Swapping residues in an antibody against a tail fiber assembly protein

The target is a tail fiber assembly protein from an unclassified Arsenophonus: MLDHRGKTVYDTNNRASCTVDYLGEIKTGFTLLAPSTQFDKRDGKKWVTDNQAVKADQINNANQTKLQLIDEAQSKITLLDRKVRLGMATNSEKTALRAWEMYSVKLNNIDTTTALDIEWPKKPH

The starting binder is an antibody Fv, with its heavy (H:) and light (L:) chains each numbered sequentially: VH: EVQLVESGAEVKKPGSSVKVSCKASGGNFDVYAYSWVRQAPGQGLEWMGGILVMNDTTNYAQKFQGRVTITADRSTSTVYMELSGLRSEDTAVYYCARGSIFKPFSDLYLWGRGTLVTVSS VL: QSVLTQPPSASGTPGQRVTISCSGSSSNIESNFVYWYQQLPGTAPKLLIYRNSFRPSGVPDRFSGSKSGTSASLAISGLRSEDEADYYCATWDSSLNGLVFGGGTKLTVL

In silico complex, binder last:
């Protein structure tokens, strides 16, 4: 009688792992073979990495970073712009406003489809 | 173009320490991670550790834990590596490398020219 | 002793296809992305292949990477004299919690 108890098995549909707690053959729909990545799909008897899914995830992460940096820049611009419109900004604050505006424009122009070596612009201070 | 420039070559005595710098030009220094990789003469590459600059998170290879310290100075866009308790087998070229923000300690896509540290009595 | 095993040397003639193997384990190659670095004589390493099979901008498509199980392979087609270099595989090792390199393969173009 086969004894796989205590071994980790992987659901061939969703890659979720669990521990074998029964005797005999591994249940249908599970494998002892670990997937290489979260983007692996089952191709009959083996895991195959979905390179399109890997690329899409890289682009999505880059876009999330871009949005976070744009949101930060907009917060700085909103505050500084208010000070300038009310005549309450120092010369340093007027310079900072222009620097943040330029930074925001550079961020919007970033092509995130390259994914590996994105050159993020230097943040003002 | 972004470049990584390490400090100049050094000659050190056994038992001392060395601190090597790596200045990054251009870009948003804070969002990246930087690694130190060394290569003894005629030998292969060896990852020593790295730092994620945004939150000063360090990760050291187990072989160097307790001897290596990696720090970053955001005001000068410079990463430092200090190796203590030097031995002759620490003679190597030391490289700094920048990782992507997605796999910061694996996607080492930009490398400095390296700097030679020689440990001799 | 490198965590990842590579042949110490490989050779070919111009125009040939050469493969370089990299053997690891379940804690590294099997569970993590594999990278390849090229080191020309007297220079710093250069990223050649990332995340198993992707090429950075500027790397010709005659360089290709693959992985299966605990092994990875770099293939160089249309071999040229400028390909003469040391080649290193690398991957994250989950048990060591760090980046590990193979011992390197010296490629000679005859």
């Amino acid at each position: 009688m086969l004894d796989h108890r205590g071994k980790t098995v992987y659901d061939t549909n969703n890659r979720a792992s669990c521990t074998v707690d029964y005797l005999g053959e591994i249940k249908t729909g599970f494998t002892l073979l670990a997937p290489s990545t979260q983007f692996d799909k089952r191709d009959g008897k083996k895991w195959v990495t979905d390179n399109q899914a890997v690329k899409a995830d890289q682009i999505n992460n880059a876009n999330q970073t871009k949005l976070q940096l744009i949101d930060e820049a907009q917060s700085k611009i909103t505050l500084l712009d208010r000070k300038v419109r009310l005549g309450m900004a120092t010369n340093s604050e007027k310079t900072a406003l222009r620097a943040w505006e330029m930074y925001s424009v550079k961020l919007n122009n970033i092509d995130t489809t390259t994914a590996l070596d994105i050159e993020w612009p230097k943040k003002p201070h | 173009e972004v470049q990584l420039v390490e400090s100049g070559a050094e000659v050190k005595k056994p038992g001392s320490s060395v601190k090597v710098s790596c200045k990054a030009s251009g870009g948003n220094f804070d969002v990246y991670a930087y690694s130190w990789v060394r290569q003894a003469p005629g030998q292969g590459l060896e990852w020593m550790g790295g730092i994620l600059v945004m939150n000063d998170t360090t990760n050291y290879a187990q072989k160097f834990q307790g001897r290596v310290t990696i720090t970053a100075d955001r005001s000068t866009s410079t990463v430092y590596m200090e190796l203590s308790g030097l031995r002759s087998e620490d003679t190597a070229v030391y490289y700094c490398a920048r990782g992507s923000i997605f796999k910061p300690f694996s996607d080492l896509y930009l490398w400095g020219r390296g700097t030679l540290v020689t440990v001799s009595s | 002793q490198s965590v990842l095993t590579q042949p110490p040397s490989a050779s070919g003639t111009p125009g040939q296809r050469v493969t370089i193997s990299c053997s690891g384990s379940s804690s590294n190659i099997e569970s993590n992305f594999v990278y390849w670095y090229q080191q020309l004589p007297g220079t710093a390493p250069k990223l050649l292949i990332y995340r198993n099979s992707f090429r950075p901008s500027g790397v010709p498509d005659r360089f290709s990477g693959s992985k299966s199980g605990t092994s990875a392979s770099l293939a160089i087609s249309g071999l040229r004299s400028e390909d003469e270099a040391d080649y290193y595989c690398a991957t994250w090792d989950s048990s060591l919690n760090g980046l590990v390199f193979g011992g390197g393969t010296k490629l000679t173009v005859l």

Every structure and every effect on binding described here comes from computer predictions of the complex, and none has been measured.

Step 1 combines H:N28V, H:R98N and L:S31V, and the predicted effect is strongly negative. In the starting design, H:Asn28 in CDR-H1 lies against the target's Trp120 and hydrogen bonds to the backbone there and at Pro121. H:Arg98 in CDR-H3 forms a salt bridge with target Glu119, while L:Ser31 in CDR-L1 only grazes target Ser36. The variant cannot be placed reliably on the target. Losing the charge pair is a plausible cause, but the swaps cannot be judged separately. The starting design stays.

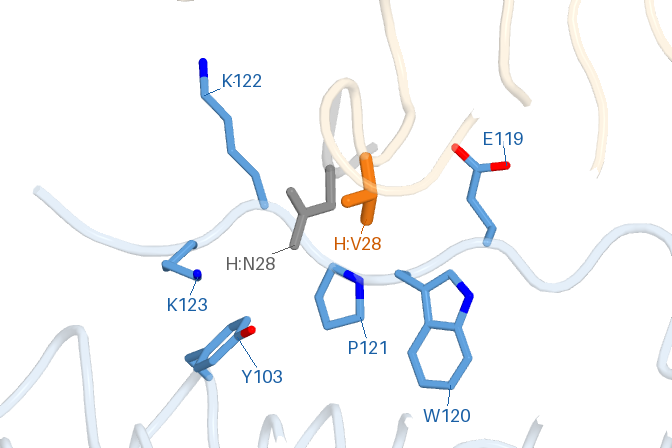
H:N28V is overlaid on the earlier pose near target Glu119, Trp120 and Pro121, with the old side chain gray, the new one orange and target residues blue. Dashes in these pictures mark polar contacts in a single prediction; the text follows the consensus of the predictions, so the two can differ.

Step 2 tries H:G26K, H:Y32L and L:F54Y, which together are expected to reduce affinity sharply. H:Gly26 sits at the edge of target Glu119, and L:Phe54 in CDR-L2 covers Asn51, Val54 and Lys55 on a target helix. H:Tyr32 in CDR-H1 rests on target Trp120 and hydrogen bonds to the backbone of Ile118 and Trp120. Leucine has neither its ring nor its hydroxyl, which may account for the loss, though there is no dependable pose to check. All three swaps are dropped.

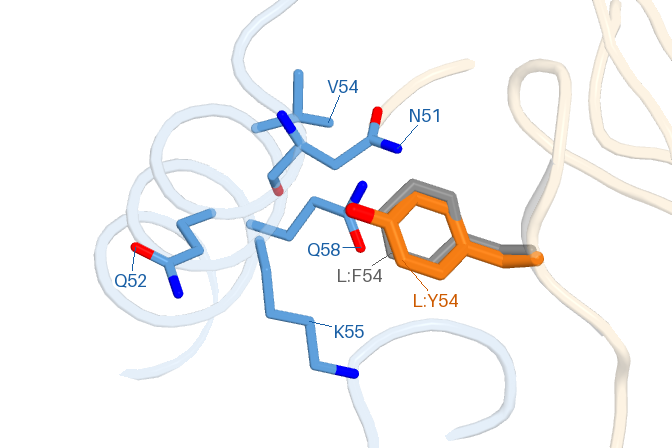
L:F54Y is overlaid on the earlier pose beside target Asn51, Val54 and Lys55.

Step 3 makes the single swap H:S100N, and its predicted effect is positive. The serine in CDR-H3 simply rested against target Leu116, whereas asparagine hydrogen bonds to that residue's backbone. Loops often leave backbone groups free to pair, and the longer amide side chain seems able to reach one. Neighboring H:Ile101 loses its packing against target Thr65 and Trp120, apparently an affordable cost. This becomes the best design so far.

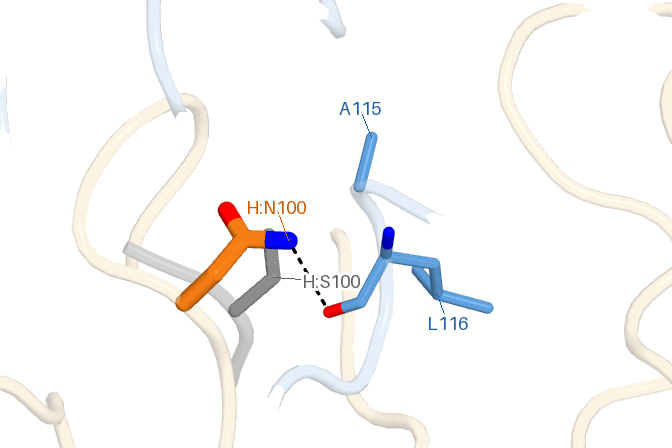
H:S100N is shown with target Ala115 and Leu116.

Step 4, L:E30S, leaves predicted affinity essentially unchanged. In the best design so far, this CDR-L1 glutamate only brushes target Ser36, and serine makes similarly faint contact with Pro35 and Ser36. The negative charge seems to contribute little at this edge of the interface. The swap is not kept.

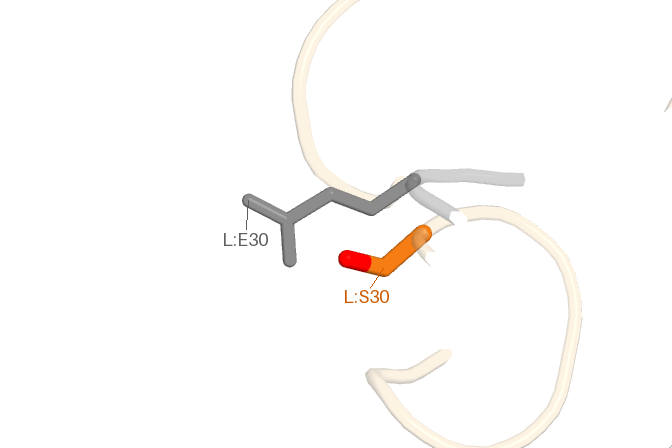
L:E30S is shown with no target residue close enough to draw.

In step 5, H:I101D is expected to reduce affinity greatly. The CDR-H3 isoleucine now has only a glancing contact with target Thr65, so its contacts do not explain so large a loss, and the variant has no trustworthy pose. Aspartate may be costly to shield from water here, or it may change the shape of the loop. Isoleucine stays.

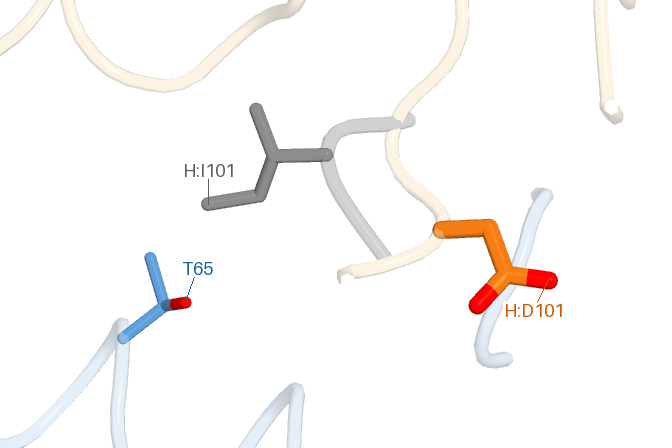
H:I101D is shown next to target Thr65.

Step 6 pairs H:Y109P with L:Y50I, with a strongly negative predicted effect. Both tyrosines lie against target Leu116, H:Tyr109 from CDR-H3 and L:Tyr50 from the framework, and H:Tyr109 also meets target Asp117. No convincing complex emerges for the variant. Removing both rings probably strips cover from the hydrophobic leucine, and proline may also distort the binder's backbone. The pair is discarded.

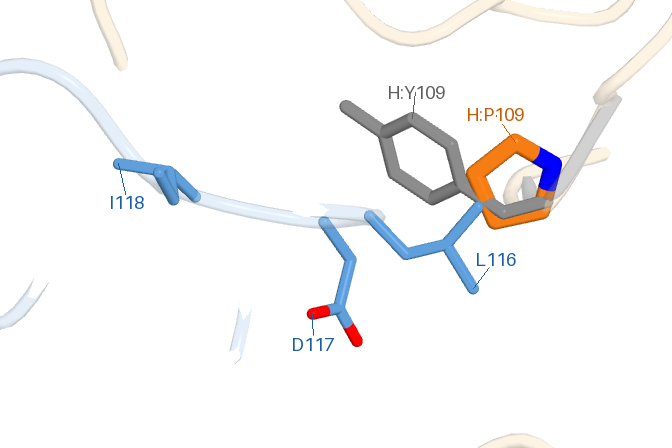
H:Y109P is overlaid on the earlier pose with target Leu116, Asp117 and Ile118.

Step 7 pairs H:L52I with H:F102Y and is expected to enhance affinity. Position H:52 in CDR-H2 makes no lasting contact with the target before or after. In CDR-H3, H:Tyr102 lies against Asn61 and Ala62 of the target helix just as phenylalanine did. Tyrosine keeps the ring and adds a hydroxyl that could suit this partly polar surface, but the unchanged contacts do not show which swap helps. Both are carried forward.

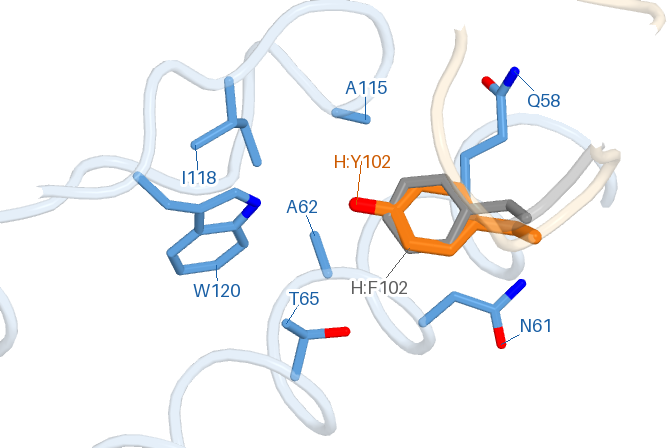
H:F102Y is shown among target residues including Asn61, Ala62 and Ala115.

Step 8 introduces H:Y109N and L:R51T, and the predicted effect is large and negative. H:Asn109 trades the tyrosine's packing against target Leu116 and Asp117 for a hydrogen bond to the Leu116 backbone. In CDR-L2, L:Thr51 hydrogen bonds to target Gln58, where arginine had packed. Elsewhere, new hydrogen bonds reach target Asp57 and Asp117, but H:Gly27 loses its bond to target Glu119, H:Tyr102 leaves Ala62 and L:Leu47 leaves Leu116. The new polar contacts apparently cannot replace the fit of the larger side chains, and neither swap is kept.

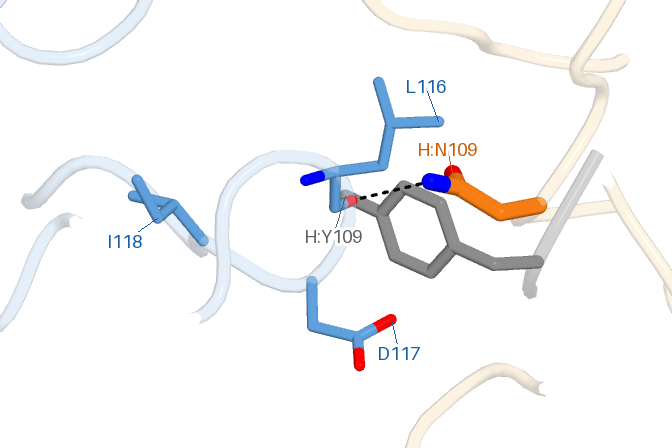
H:Y109N is shown beside target Leu116, Asp117 and Ile118.

Step 9 changes CDR-H1 with H:G27E, H:N28G and H:D30Q, a set expected to reduce affinity severely. Beforehand, the backbone of H:Gly27 bonds to target Glu119, and H:Asp30 forms a salt bridge with target Lys123. H:Asn28 hydrogen bonds to target Tyr103, pairs backbones with Trp120 and nestles against Trp120 and Lys123. The variant's pose is uncertain, but the swaps remove the amide at H:28 and the charge at H:30, and they put an acid near Glu119. Any of these could hurt, and the set is dropped.

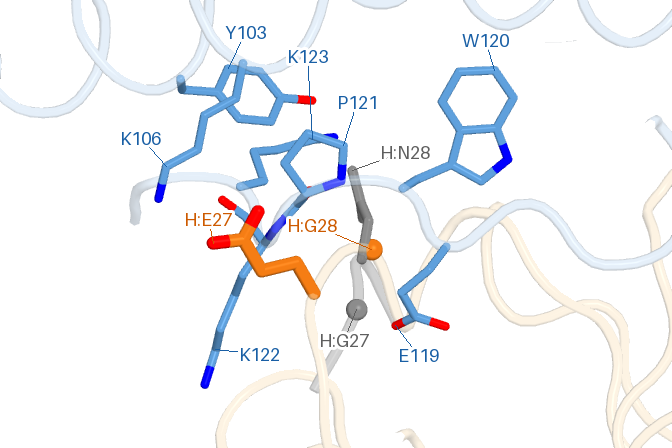
H:N28G and H:G27E are overlaid on the earlier pose near target Tyr103, Glu119, Trp120 and Lys123.

For H:Y34F in step 10, the predicted effect is neutral. Neither ring at this CDR-H1 position touches the target consistently, so the hydroxyl appears dispensable. H:Tyr102 loses its packing against target Ala62 without an evident penalty. The best design so far is unchanged.

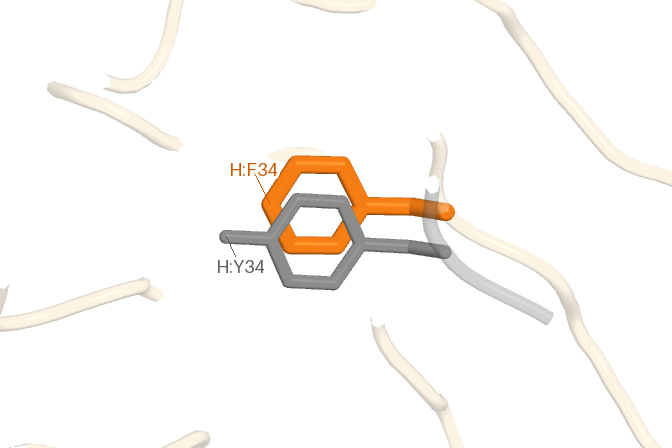
H:Y34F is shown with no target residue within drawing range.

Step 11 tests H:D107F, whose predicted effect is strongly negative. H:Asp107 in CDR-H3 sits against target Leu116, so a hydrophobic replacement might look attractive, yet the variant finds no reliable placement. The ring may be too bulky for a site already crowded with binder side chains, or the aspartate may help hold its own loop in shape. Aspartate is retained.

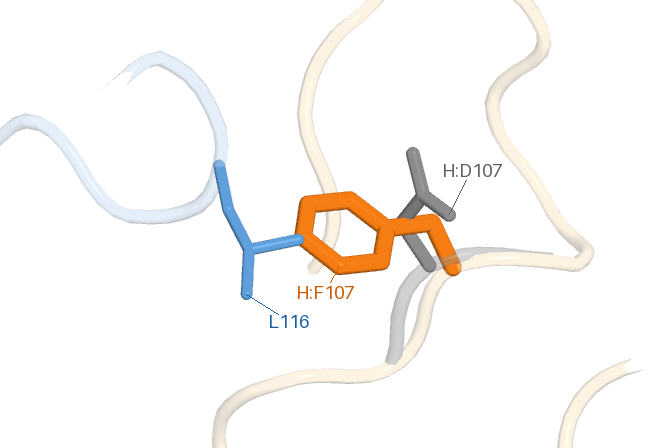
H:D107F is overlaid on the earlier pose next to target Leu116.

Step 12, L:F54T, is expected to reduce affinity by a wide margin. Phenylalanine spans Asn51, Val54 and Lys55 on the target helix, while threonine only just reaches Asn51. Other contacts shift too: L:Phe33 gains target Phe39, L:Tyr50 gains Gln58, and H:Tyr102 loses Ala62. Because this swap comes alone, it is good evidence that the helix face favors a broad side chain, probably to cover the valine and the hydrocarbon part of the lysine. Phenylalanine stays.

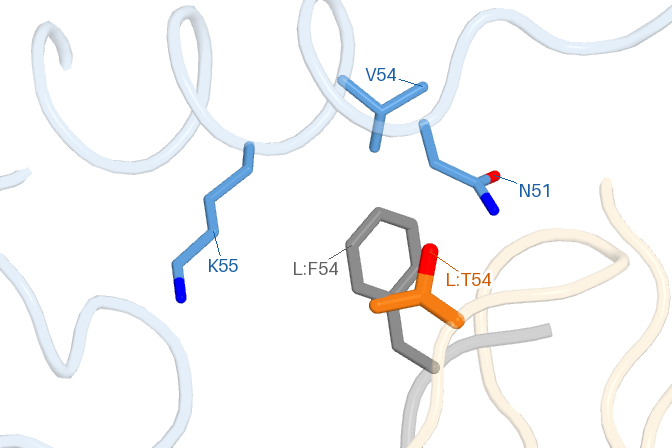
L:F54T is shown against target Asn51, Val54 and Lys55.

Step 13 combines H:Y34F, H:L108I and L:E30G, and the predicted effect is positive. Neither H:34 nor H:108, in CDR-H3, holds a contact with the target before or after, and L:Gly30 skims target Pro35 and Ser36 as glutamate did. L:Leu47 even loses its packing against target Leu116, so the contacts do not explain the gain. H:Y34F was neutral alone, which points to the other swaps or to the combination, perhaps acting through loop shape. All three join the best design so far.

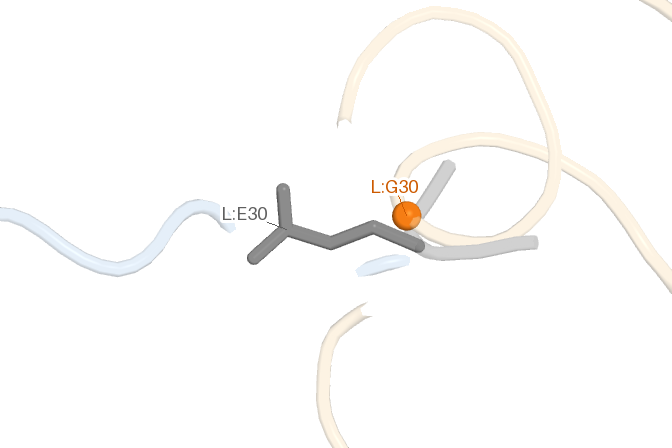
L:E30G is shown without target residues, as none is near enough to draw.

Step 14 makes the swap L:N97K, with no appreciable change in predicted affinity. Neither asparagine nor lysine at this CDR-L3 position engages the target steadily, so the added charge presumably finds no partner there. It is not carried forward.

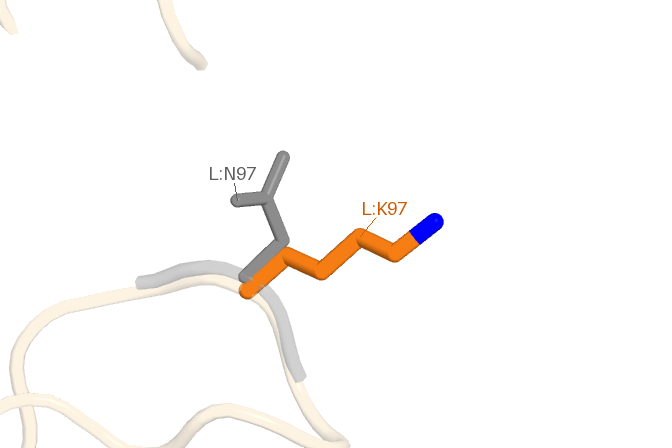
L:N97K is shown with no target residue close enough to appear.

In step 15, H:Y109R and L:F33E together are expected to reduce affinity steeply. H:Tyr109 covers target Leu116 and Asp117, and L:Phe33 in CDR-L1 lies against target Thr37 and Val54. Arginine could in principle pair with Asp117, but the variant yields no credible pose to support that. Putting charges where rings covered largely nonpolar surface is the likely problem. Both swaps are set aside.

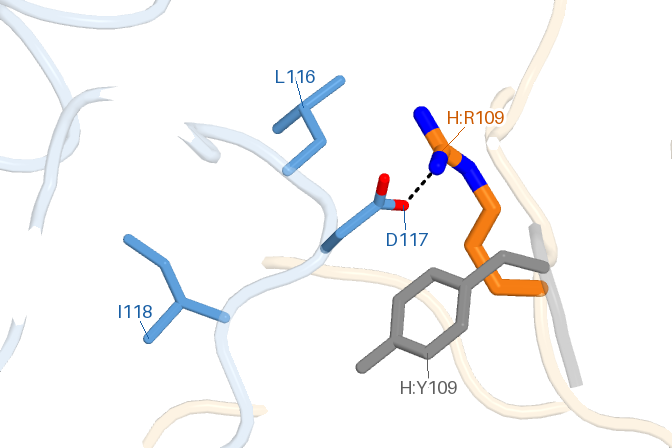
H:Y109R is shown with target Leu116, Asp117 and Ile118.

Step 16 brings in H:N100W and L:P56L, and the predicted effect is strongly negative. H:Trp100 keeps the hydrogen bond to the backbone of target Leu116 and adds packing against it. In CDR-L2, however, L:Leu56 gives up the proline's contact with Leu116 and merely brushes Asp117. H:Gly27 loses its bond to target Glu119, and H:Tyr32 its bonds to the Ile118 and Trp120 backbone. New bonds from H:Asn28 to target Pro121 and from L:Arg51 to Gln58 do not compensate. The added bulk may push the target loop out of register with CDR-H1, and the pair is dropped.

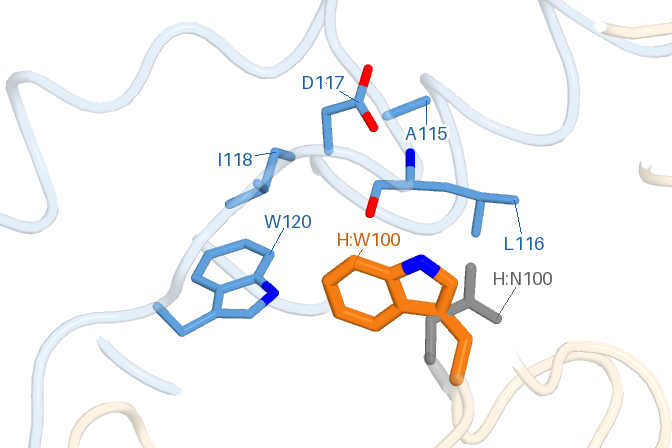
H:N100W is shown near target Leu116, Asp117, Ile118 and Trp120.

The best design overall is the one from step 13, carrying H:Y34F, H:L52I, H:S100N, H:F102Y, H:L108I and L:E30G. Its predicted binding is far better than that of the starting design, although confidence in the modelled interface is only moderate.

Its sequence is: VH: EVQLVESGAEVKKPGSSVKVSCKASGGNFDVYAFSWVRQAPGQGLEWMGGIIVMNDTTNYAQKFQGRVTITADRSTSTVYMELSGLRSEDTAVYYCARGNIYKPFSDIYLWGRGTLVTVSS VL: QSVLTQPPSASGTPGQRVTISCSGSSSNIGSNFVYWYQQLPGTAPKLLIYRNSFRPSGVPDRFSGSKSGTSASLAISGLRSEDEADYYCATWDSSLNGLVFGGGTKLTVL

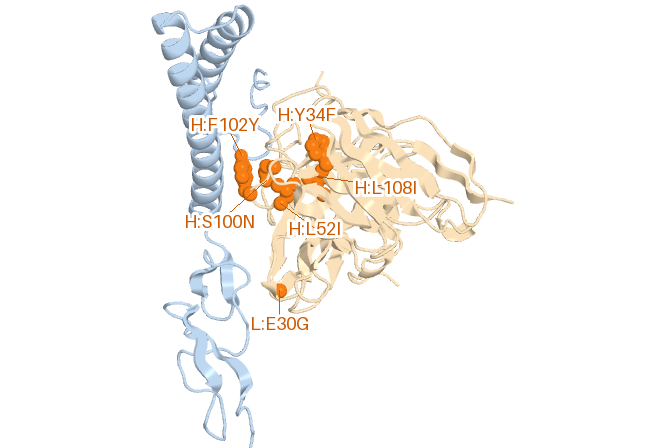
The final complex is shown with the target pale blue, the binder pale orange and the side chains that differ from the start as orange spheres.

The predictions favor a binder that grips the target loop from Ala115 to Lys123, largely through its backbone. Asparagine at H:100, bonding to the Leu116 backbone, is the only gain traced to a single swap. H:Tyr32 and H:Asn28 bond to the backbone around target Trp120, while H:Arg98 and H:Asp30 supply opposite charges for Glu119 and Lys123, though these residues were only changed in groups. Target Leu116 is best left enclosed by H:Tyr109, L:Tyr50 and the compact H:Asp107 and L:Pro56.

Along the target helix, the predictions favor aromatic rings: L:Phe54 most clearly, along with L:Phe33 and H:Tyr102, which in the final model also bonds to the backbone of target Ala115. Positions with little target contact, such as L:30, L:97 and H:34, tolerate the changes tried. The changes to avoid are trading contact rings for small or charged side chains, placing aspartate at H:101, and adding bulk around target Leu116, even when new hydrogen bonds appear in return.